The target is a helix-turn-helix domain-containing protein from Alcaligenes, and the sequence used here may be a single domain of it. Its binding site combines helical surface with neighbouring loops, and the binder is an antibody Fv.

Target sequence: MFTFGQRLKEERERIGLSQADFGALAGVSKVSQINYEKDVRSPDAKYLCALHENKIDTCYLLSGIRAANGPTIADELAGLSDAWEAVDWALAEAKKTLPPEKKRKAAEALYMAVKHGEGEAKPLARLMSKAA

Starting design: VH: EVQLQESGPSLVKPSQTLSLTCSVTGDPSSSELWSWIRKFPGNKLEYMGYIAKSGNTYYHPSLKSRISITRDTSKNQHYLQLSSVTTEDTATYYCANDNFDYWGEGTLVTVSA VL: DIVLTQSPATLSVTPGDSVSLSCRASQSVRKELHWYQQKSHESPRLLIKYASELMSGIPSRFSGSGSGTDFTLSINSVETEDFGMYFCQQLSLLPLTFGGGTKLEIK

Computed backbone of the complex, before any changes:
Amino acid sequence: MFTFGQRLKEERERIGLSQADFGALAGVSKVSQINYEKDVRSPDAKYLCALHENKIDTCYLLSGIRAANGPTIADELAGLSDAWEAVDWALAEAKKTLPPEKKRKAAEALYMAVKHGEGEAKPLARLMSKAA
Amino acid sequence: EVQLQESGPSLVKPSQTLSLTCSVTGDPSSSELWSWIRKFPGNKLEYMGYIAKSGNTYYHPSLKSRISITRDTSKNQHYLQLSSVTTEDTATYYCANDNFDYWGEGTLVTVSA
Amino acid sequence: DIVLTQSPATLSVTPGDSVSLSCRASQSVRKELHWYQQKSHESPRLLIKYASELMSGIPSRFSGSGSGTDFTLSINSVETEDFGMYFCQQLSLLPLTFGGGTKLEIK
């Protein structure tokens, strides 16, 4: 796992700026920027705010998780919709029905299973319908 | 190692533009930033700004409306221009490398009518 | 801007004395502080970088200490060539700033 200073260096190099040019975005000297990248000392909140205002991915700097790679609301809605369709498809194939509350819970469980890499929506829904 | 030398007029009239050259010899690639600093009468030092290898500049906020730092990489020269000078700009002007271990000799510029 | 306040403004000593020059910053500069010597008609000479790192070729009678806001340049057994101006410079935030200087002169 990269340290804060290593992620800071990575983001600076990805953008193509020197340490002096990157540090100047936040009002710090080249020396300060070097020390942050080497983890000799941590920047303050003013530094991070200035980077954020300059469109640097401060979420990644702090957490190691890139904000641009996270799911959107649209992605989450599409995933849940796919899970719901898969449950309905599997129930129709099995000639079974479920009350609305049980369909919702099945769809929610299926969504979470797919999200966690446990399989594809329709195959998992078919397995769930056979167990039921 | 680097050697730095400032050059330019020693006398400038008020409202004119002060123009100085910093000539770099030795190993100019050893420095990322080239800085301008001035020393006023009374021993007050002021950091004026820099030009980076990238061509990007940084200027002291109090000078930002009047200062320009440029370069000619083929000549290993950096240039300071300070417009609309007054007698308060009378100072010895230095250029320096990014580590401040090499300074030019300094050049006194007097702003006088 | 970070203000560096140097004291005393003038320090009169006899060769052989040991002295300490103070530099105080208006906010923390951690270790990002340089010390310079400047003699009449010369350019500043970097003595100590990063508060305590003695530059090559500088006599060992010079030393630096401090961190944060309070810094000291010490000269153990002052020699005649040591008289002149001494400046501190912070390298933490832009714009870089200098102290007002301490004049070390012969008593």

The site takes in Ala20, Asp21, Ala24, Lys30, Val31, Ser32 and Asn35 in helices, and Ser18, Gly27, Val28, Ser29 and Arg41 in loops. Binder positions carry H: for the heavy chain or L: for the light chain, and target residues have no prefix. Numbering is sequential along each chain rather than by an antibody scheme. All structures and changes in binding described here are computed, not measured.

## Mutant 1: L:S92D

With L:S92D in CDR-L3, predicted binding is reduced relative to the starting design. L:Ser92 uses its backbone to hydrogen-bond with the backbone of Ser29 and the side chains of Ser29 and Ser32. Aspartate adds a side-chain bond to Ser32, but the bond to the Ser29 side chain disappears, and L:Glu32 stops packing against Val31. The new bond may not repay these losses and the cost of partly burying a charge.

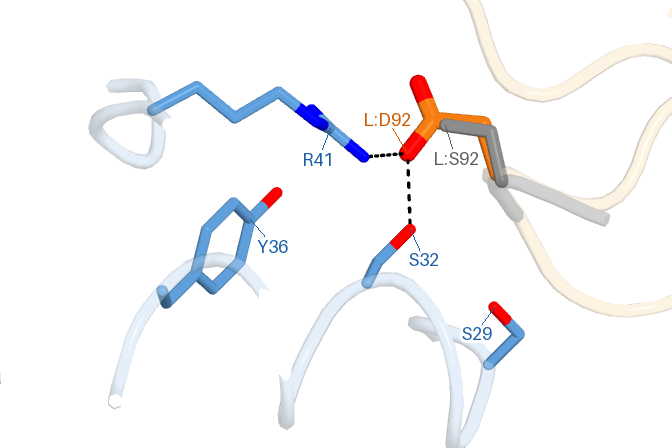
L:S92D near Ser29, Ser32, Tyr36 and Arg41, with the old side chain in gray, the new one in orange and target residues in blue. Throughout, dashed lines are the polar contacts of just the one model drawn; the text goes by what most predictions agree on, which may be fewer bonds.

## Mutant 2: L:S92V

Predicted binding is improved by L:S92V, which gives the best design so far. Valine keeps all of serine's backbone hydrogen bonds to Ser29 and Ser32, while neighbouring L:Leu93 loses its packing on Val28. The contacts do not explain the gain. One possibility is that an uncharged, β-branched side chain steadies the loop in its bonding conformation.

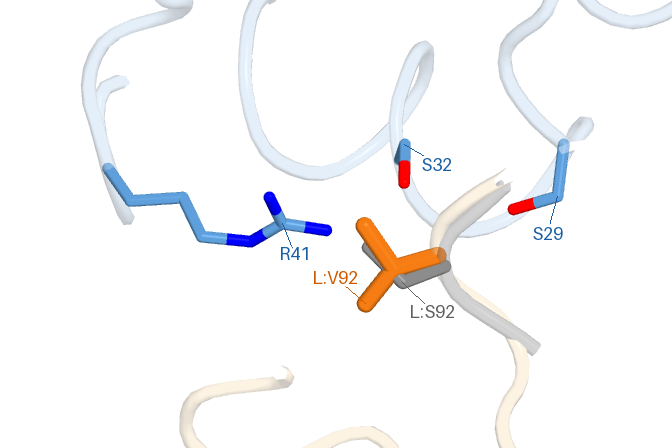
L:S92V with target residues Ser29, Ser32 and Arg41.

## Mutant 3: H:L33Y

H:L33Y, in CDR-H1, leaves predicted binding greatly reduced. H:Leu33 packs against Ala20, whereas the tyrosine mutant cannot be placed reliably on the target, so its contacts are unknown. The ring may be too bulky for a spot so close to the helix.

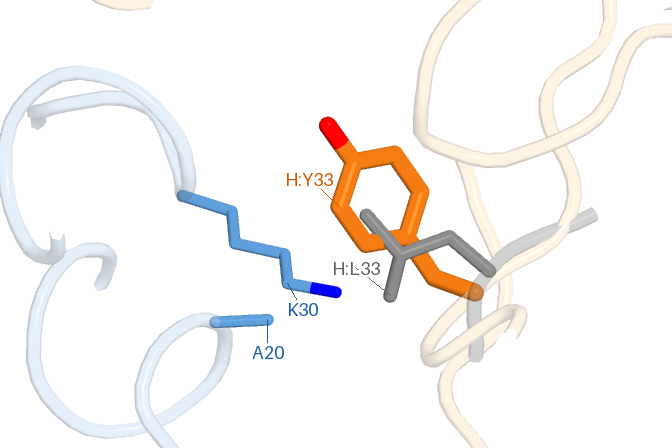
H:L33Y beside Ala20 and Lys30.

## Mutant 4: L:L96I

For L:L96I in CDR-L3, predicted binding is reduced. Leucine only grazes Ser29, and isoleucine makes no consistent contact with the target. So faint a contact explains little, but moving the branch nearer the backbone might disturb the loop's packing.

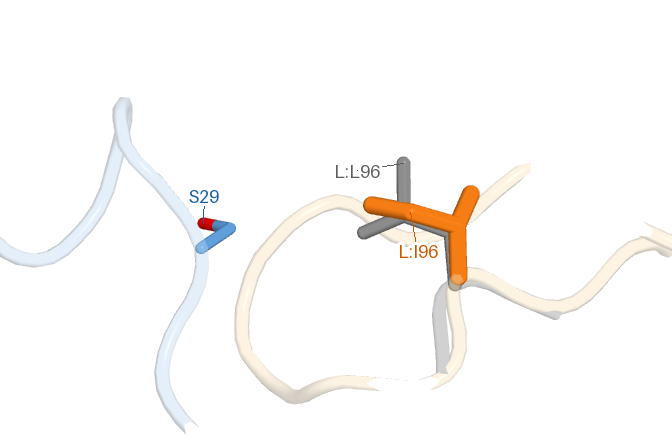
L:L96I and the target's Ser29.

## Mutant 5: L:L94Y

The CDR-L3 substitution L:L94Y sharply reduces predicted binding. L:Leu94 lies across Ala24, Gly27, Val28 and Ser29, and its backbone hydrogen-bonds to that of Gly27. Tyrosine keeps this bond and the packing on Val28 and Ser29, but no longer packs on Ala24 or Gly27. Elsewhere, L:Leu93 regains Val28, and H:Glu32 comes close to the similarly charged Asp21. A flat ring probably follows this surface of small residues less well than a branched aliphatic chain.

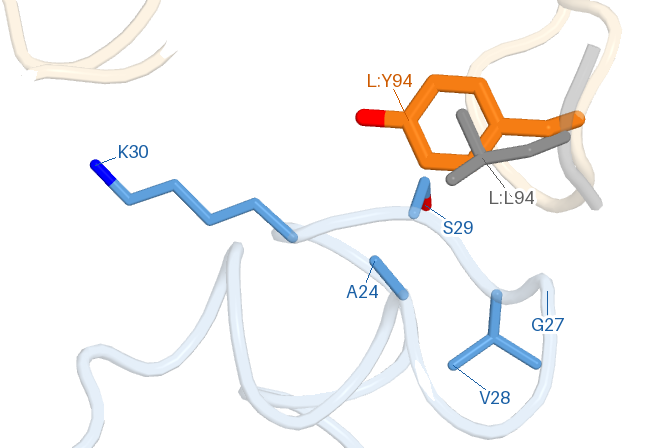
L:L94Y among Ala24, Gly27, Val28, Ser29 and Lys30.

## Mutant 6: H:L33F

Predicted binding is greatly reduced with H:L33F. In place of leucine's packing on Ala20, there is no dependable model of the complex. Phenylalanine lacks tyrosine's hydroxyl and fares similarly, which points to the ring's size or shape as the likely problem.

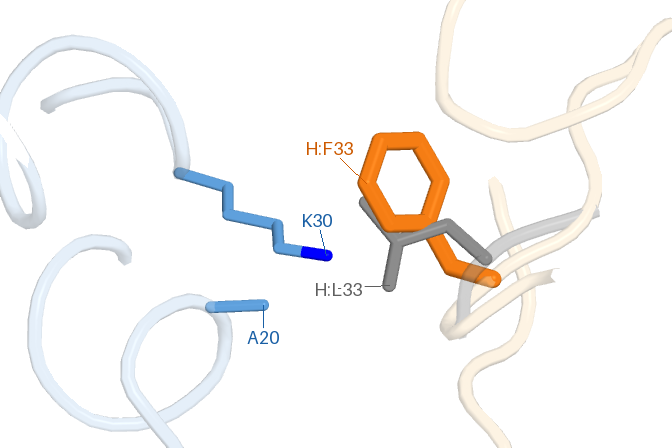
H:L33F laid onto the earlier design's pose, with Ala20 and Lys30.

## Mutant 7: H:D98E

H:D98E, in CDR-H3, greatly improves predicted binding and joins L:S92V in the best design so far. Aspartate and glutamate both form a salt bridge with Lys30, so no new partner accounts for the gain. The extra methylene plausibly lets the carboxylate meet the lysine with better geometry or less strain.

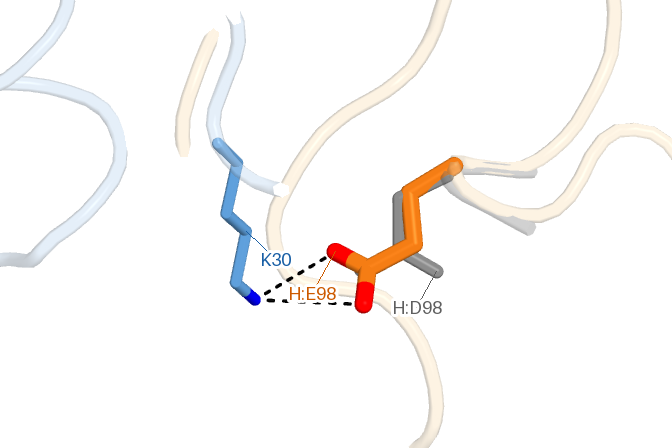
H:D98E next to Lys30.

## Mutant 8: H:E32D

Under H:E32D in CDR-H1, predicted binding is strongly reduced. H:Glu32 forms a salt bridge with Lys30 and a hydrogen bond with Ser18, although it sits near the negative Asp21. Aspartate keeps the bridge and avoids Asp21, but loses Ser18. In the light chain, L:Glu32 gains packing on Arg41, and L:Arg30 draws close to that residue's positive charge. Glutamate's length appears necessary to serve Ser18 and Lys30 together.

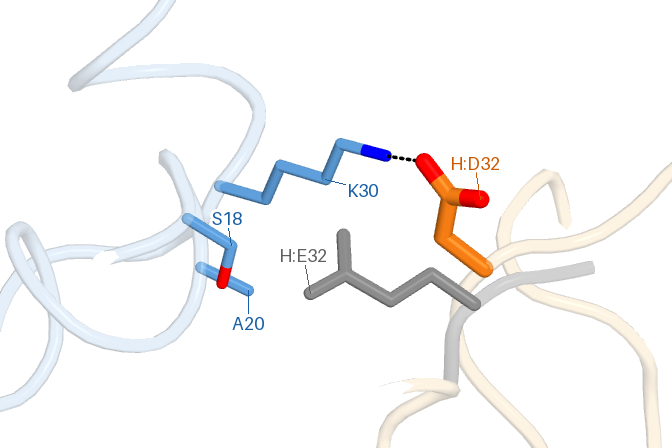
H:E32D with Ser18, Ala20 and Lys30.

## Mutant 9: H:Y50H

H:Y50H in CDR-H2 gives reduced predicted binding. Tyrosine lightly brushes Ala20 and Ala24, while the smaller histidine has no lasting contact with the target. The salt bridge from L:Glu32 to Arg41 is also lost, which suggests that the tyrosine helps set how the whole Fv sits.

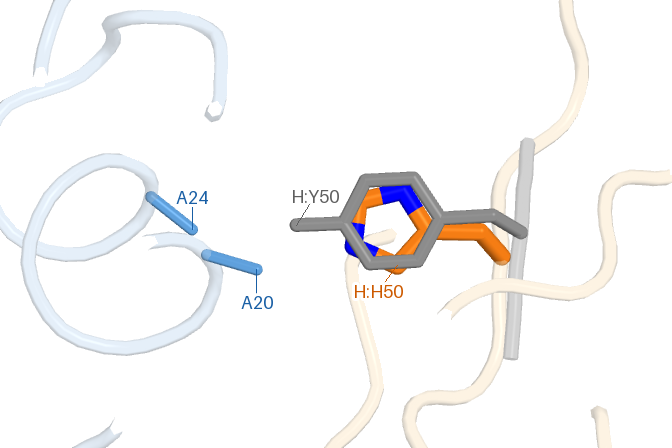
H:Y50H near Ala20 and Ala24.

## Mutant 10: H:E32Q

With H:E32Q, predicted binding is greatly reduced. The glutamate's links to Ser18 and Lys30 give way to an uncertain binding arrangement. Glutamine has similar reach but cannot form a salt bridge. Taken with the aspartate mutant, this suggests that the position needs both length and negative charge.

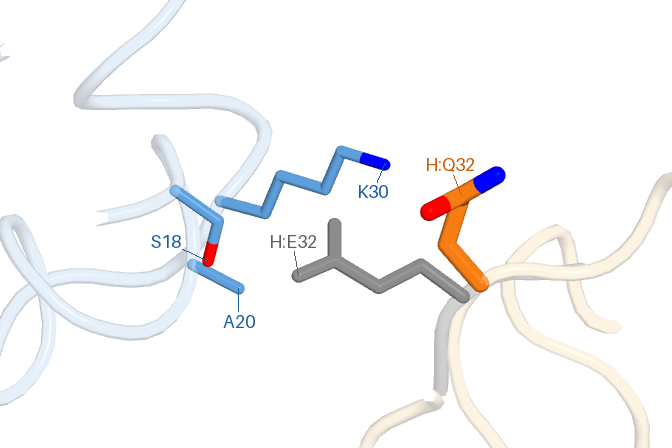
H:E32Q superimposed on the earlier design's pose, with Ser18, Ala20 and Lys30.

## Mutant 11: H:A52V

A large reduction in predicted binding follows H:A52V in CDR-H2. Alanine makes only glancing contact with Asp21, and valine with Ala20 and Asp21. H:Tyr50 gains a hydrogen bond to the Ala20 backbone, but H:Leu33 loses its packing on that residue. The added bulk seems to shift the helix away from the leucine, a cost the new bond does not offset.

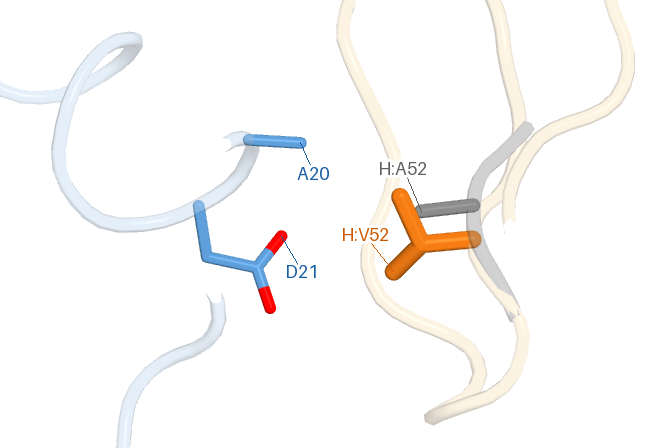
H:A52V beside Ala20 and Asp21.

## Mutant 12: L:E32G

L:E32G, in CDR-L1, leaves predicted binding much reduced. L:Glu32 packs on Val31, hydrogen-bonds to Asn35 and forms a salt bridge with Arg41. The glycine mutant yields no trustworthy placement on the target. Glycine removes the side chain behind these interactions and may also loosen the loop, so the effects cannot be separated.

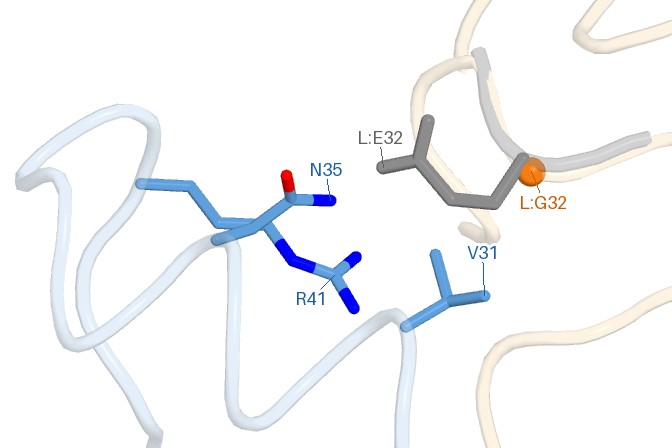
L:E32G overlaid on the earlier design's pose, with Val31, Asn35 and Arg41.

## Mutant 13: L:L91Q

Predicted binding is essentially unchanged by L:L91Q in CDR-L3, and the substitution is not carried forward. Both residues hydrogen-bond to Ser29 through their backbone, which may explain the tolerance. Glutamine adds packing on Val31, while L:Arg30 moves near the positive Arg41, and these effects may cancel.

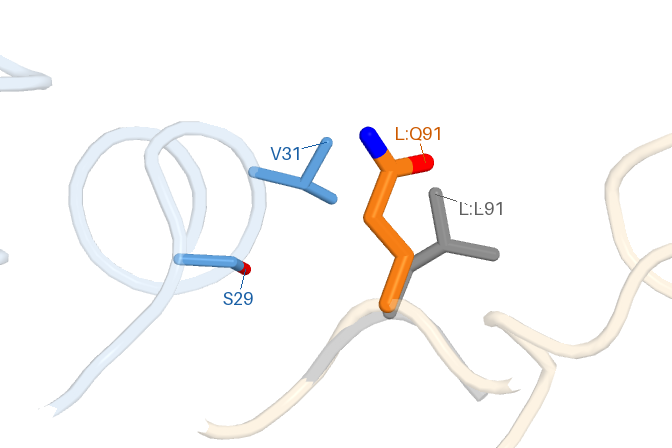
L:L91Q with Ser29 and Val31.

## Mutant 14: L:R30Y

With L:R30Y in CDR-L1, predicted binding is improved, and the substitution is kept. Arginine and tyrosine both pack against Arg41. Tyrosine probably benefits from doing so without a positive charge, since the arginines approach each other in the starting design and some mutants. An aromatic ring can also interact favourably with a guanidinium group.

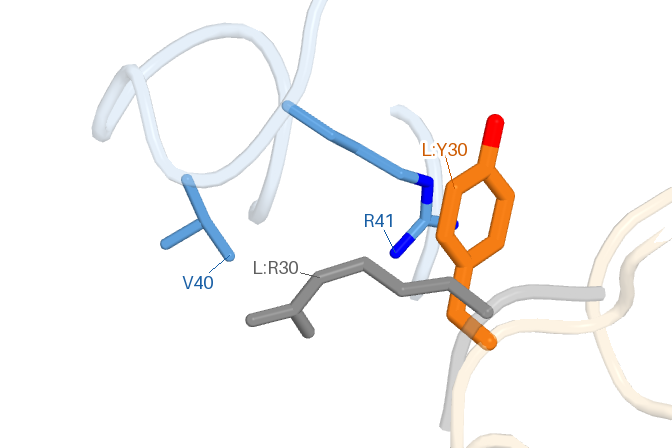
L:R30Y near Val40 and Arg41.

## The resulting design

The best design overall carries L:S92V, H:D98E and L:R30Y. Its predicted binding is greatly improved over the start, and its interface is modelled with confidence.

Final design: VH: EVQLQESGPSLVKPSQTLSLTCSVTGDPSSSELWSWIRKFPGNKLEYMGYIAKSGNTYYHPSLKSRISITRDTSKNQHYLQLSSVTTEDTATYYCANENFDYWGEGTLVTVSA VL: DIVLTQSPATLSVTPGDSVSLSCRASQSVYKELHWYQQKSHESPRLLIKYASELMSGIPSRFSGSGSGTDFTLSINSVETEDFGMYFCQQLVLLPLTFGGGTKLEIK

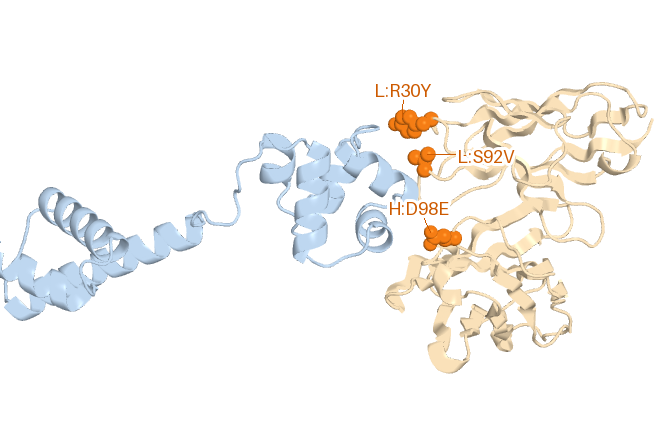
The whole final complex, with the target in pale blue, the binder in pale orange and side chains that differ from the start as orange spheres.

## What this target wants

The predictions favor glutamates facing the target's positive charges. Lys30 is met by H:Glu98 and H:Glu32, the latter also reaching Ser18, and aspartate is much poorer at either position. Arg41 is best served by L:Glu32, which also engages Val31 and Asn35, with tyrosine rather than arginine alongside at L:30.

The loop from Gly27 to Ser29 is held by backbone hydrogen bonds from L:91, L:92 and L:94. The models prefer valine to serine or aspartate at L:92 and leucine to tyrosine at L:94, while L:91 accepts leucine or glutamine. Along the helix, H:Leu33 packs on Ala20, with the small H:Ala52 nearby. H:Ser54 and H:Asn56 hydrogen-bond to Asp21, though neither is varied here.

The predictions argue against aromatic rings at H:33, extra bulk at H:52, loss of either chain's Glu32 and a negative charge at L:92. They also favor keeping H:Tyr50 and L:Leu96, despite how lightly these touch the target.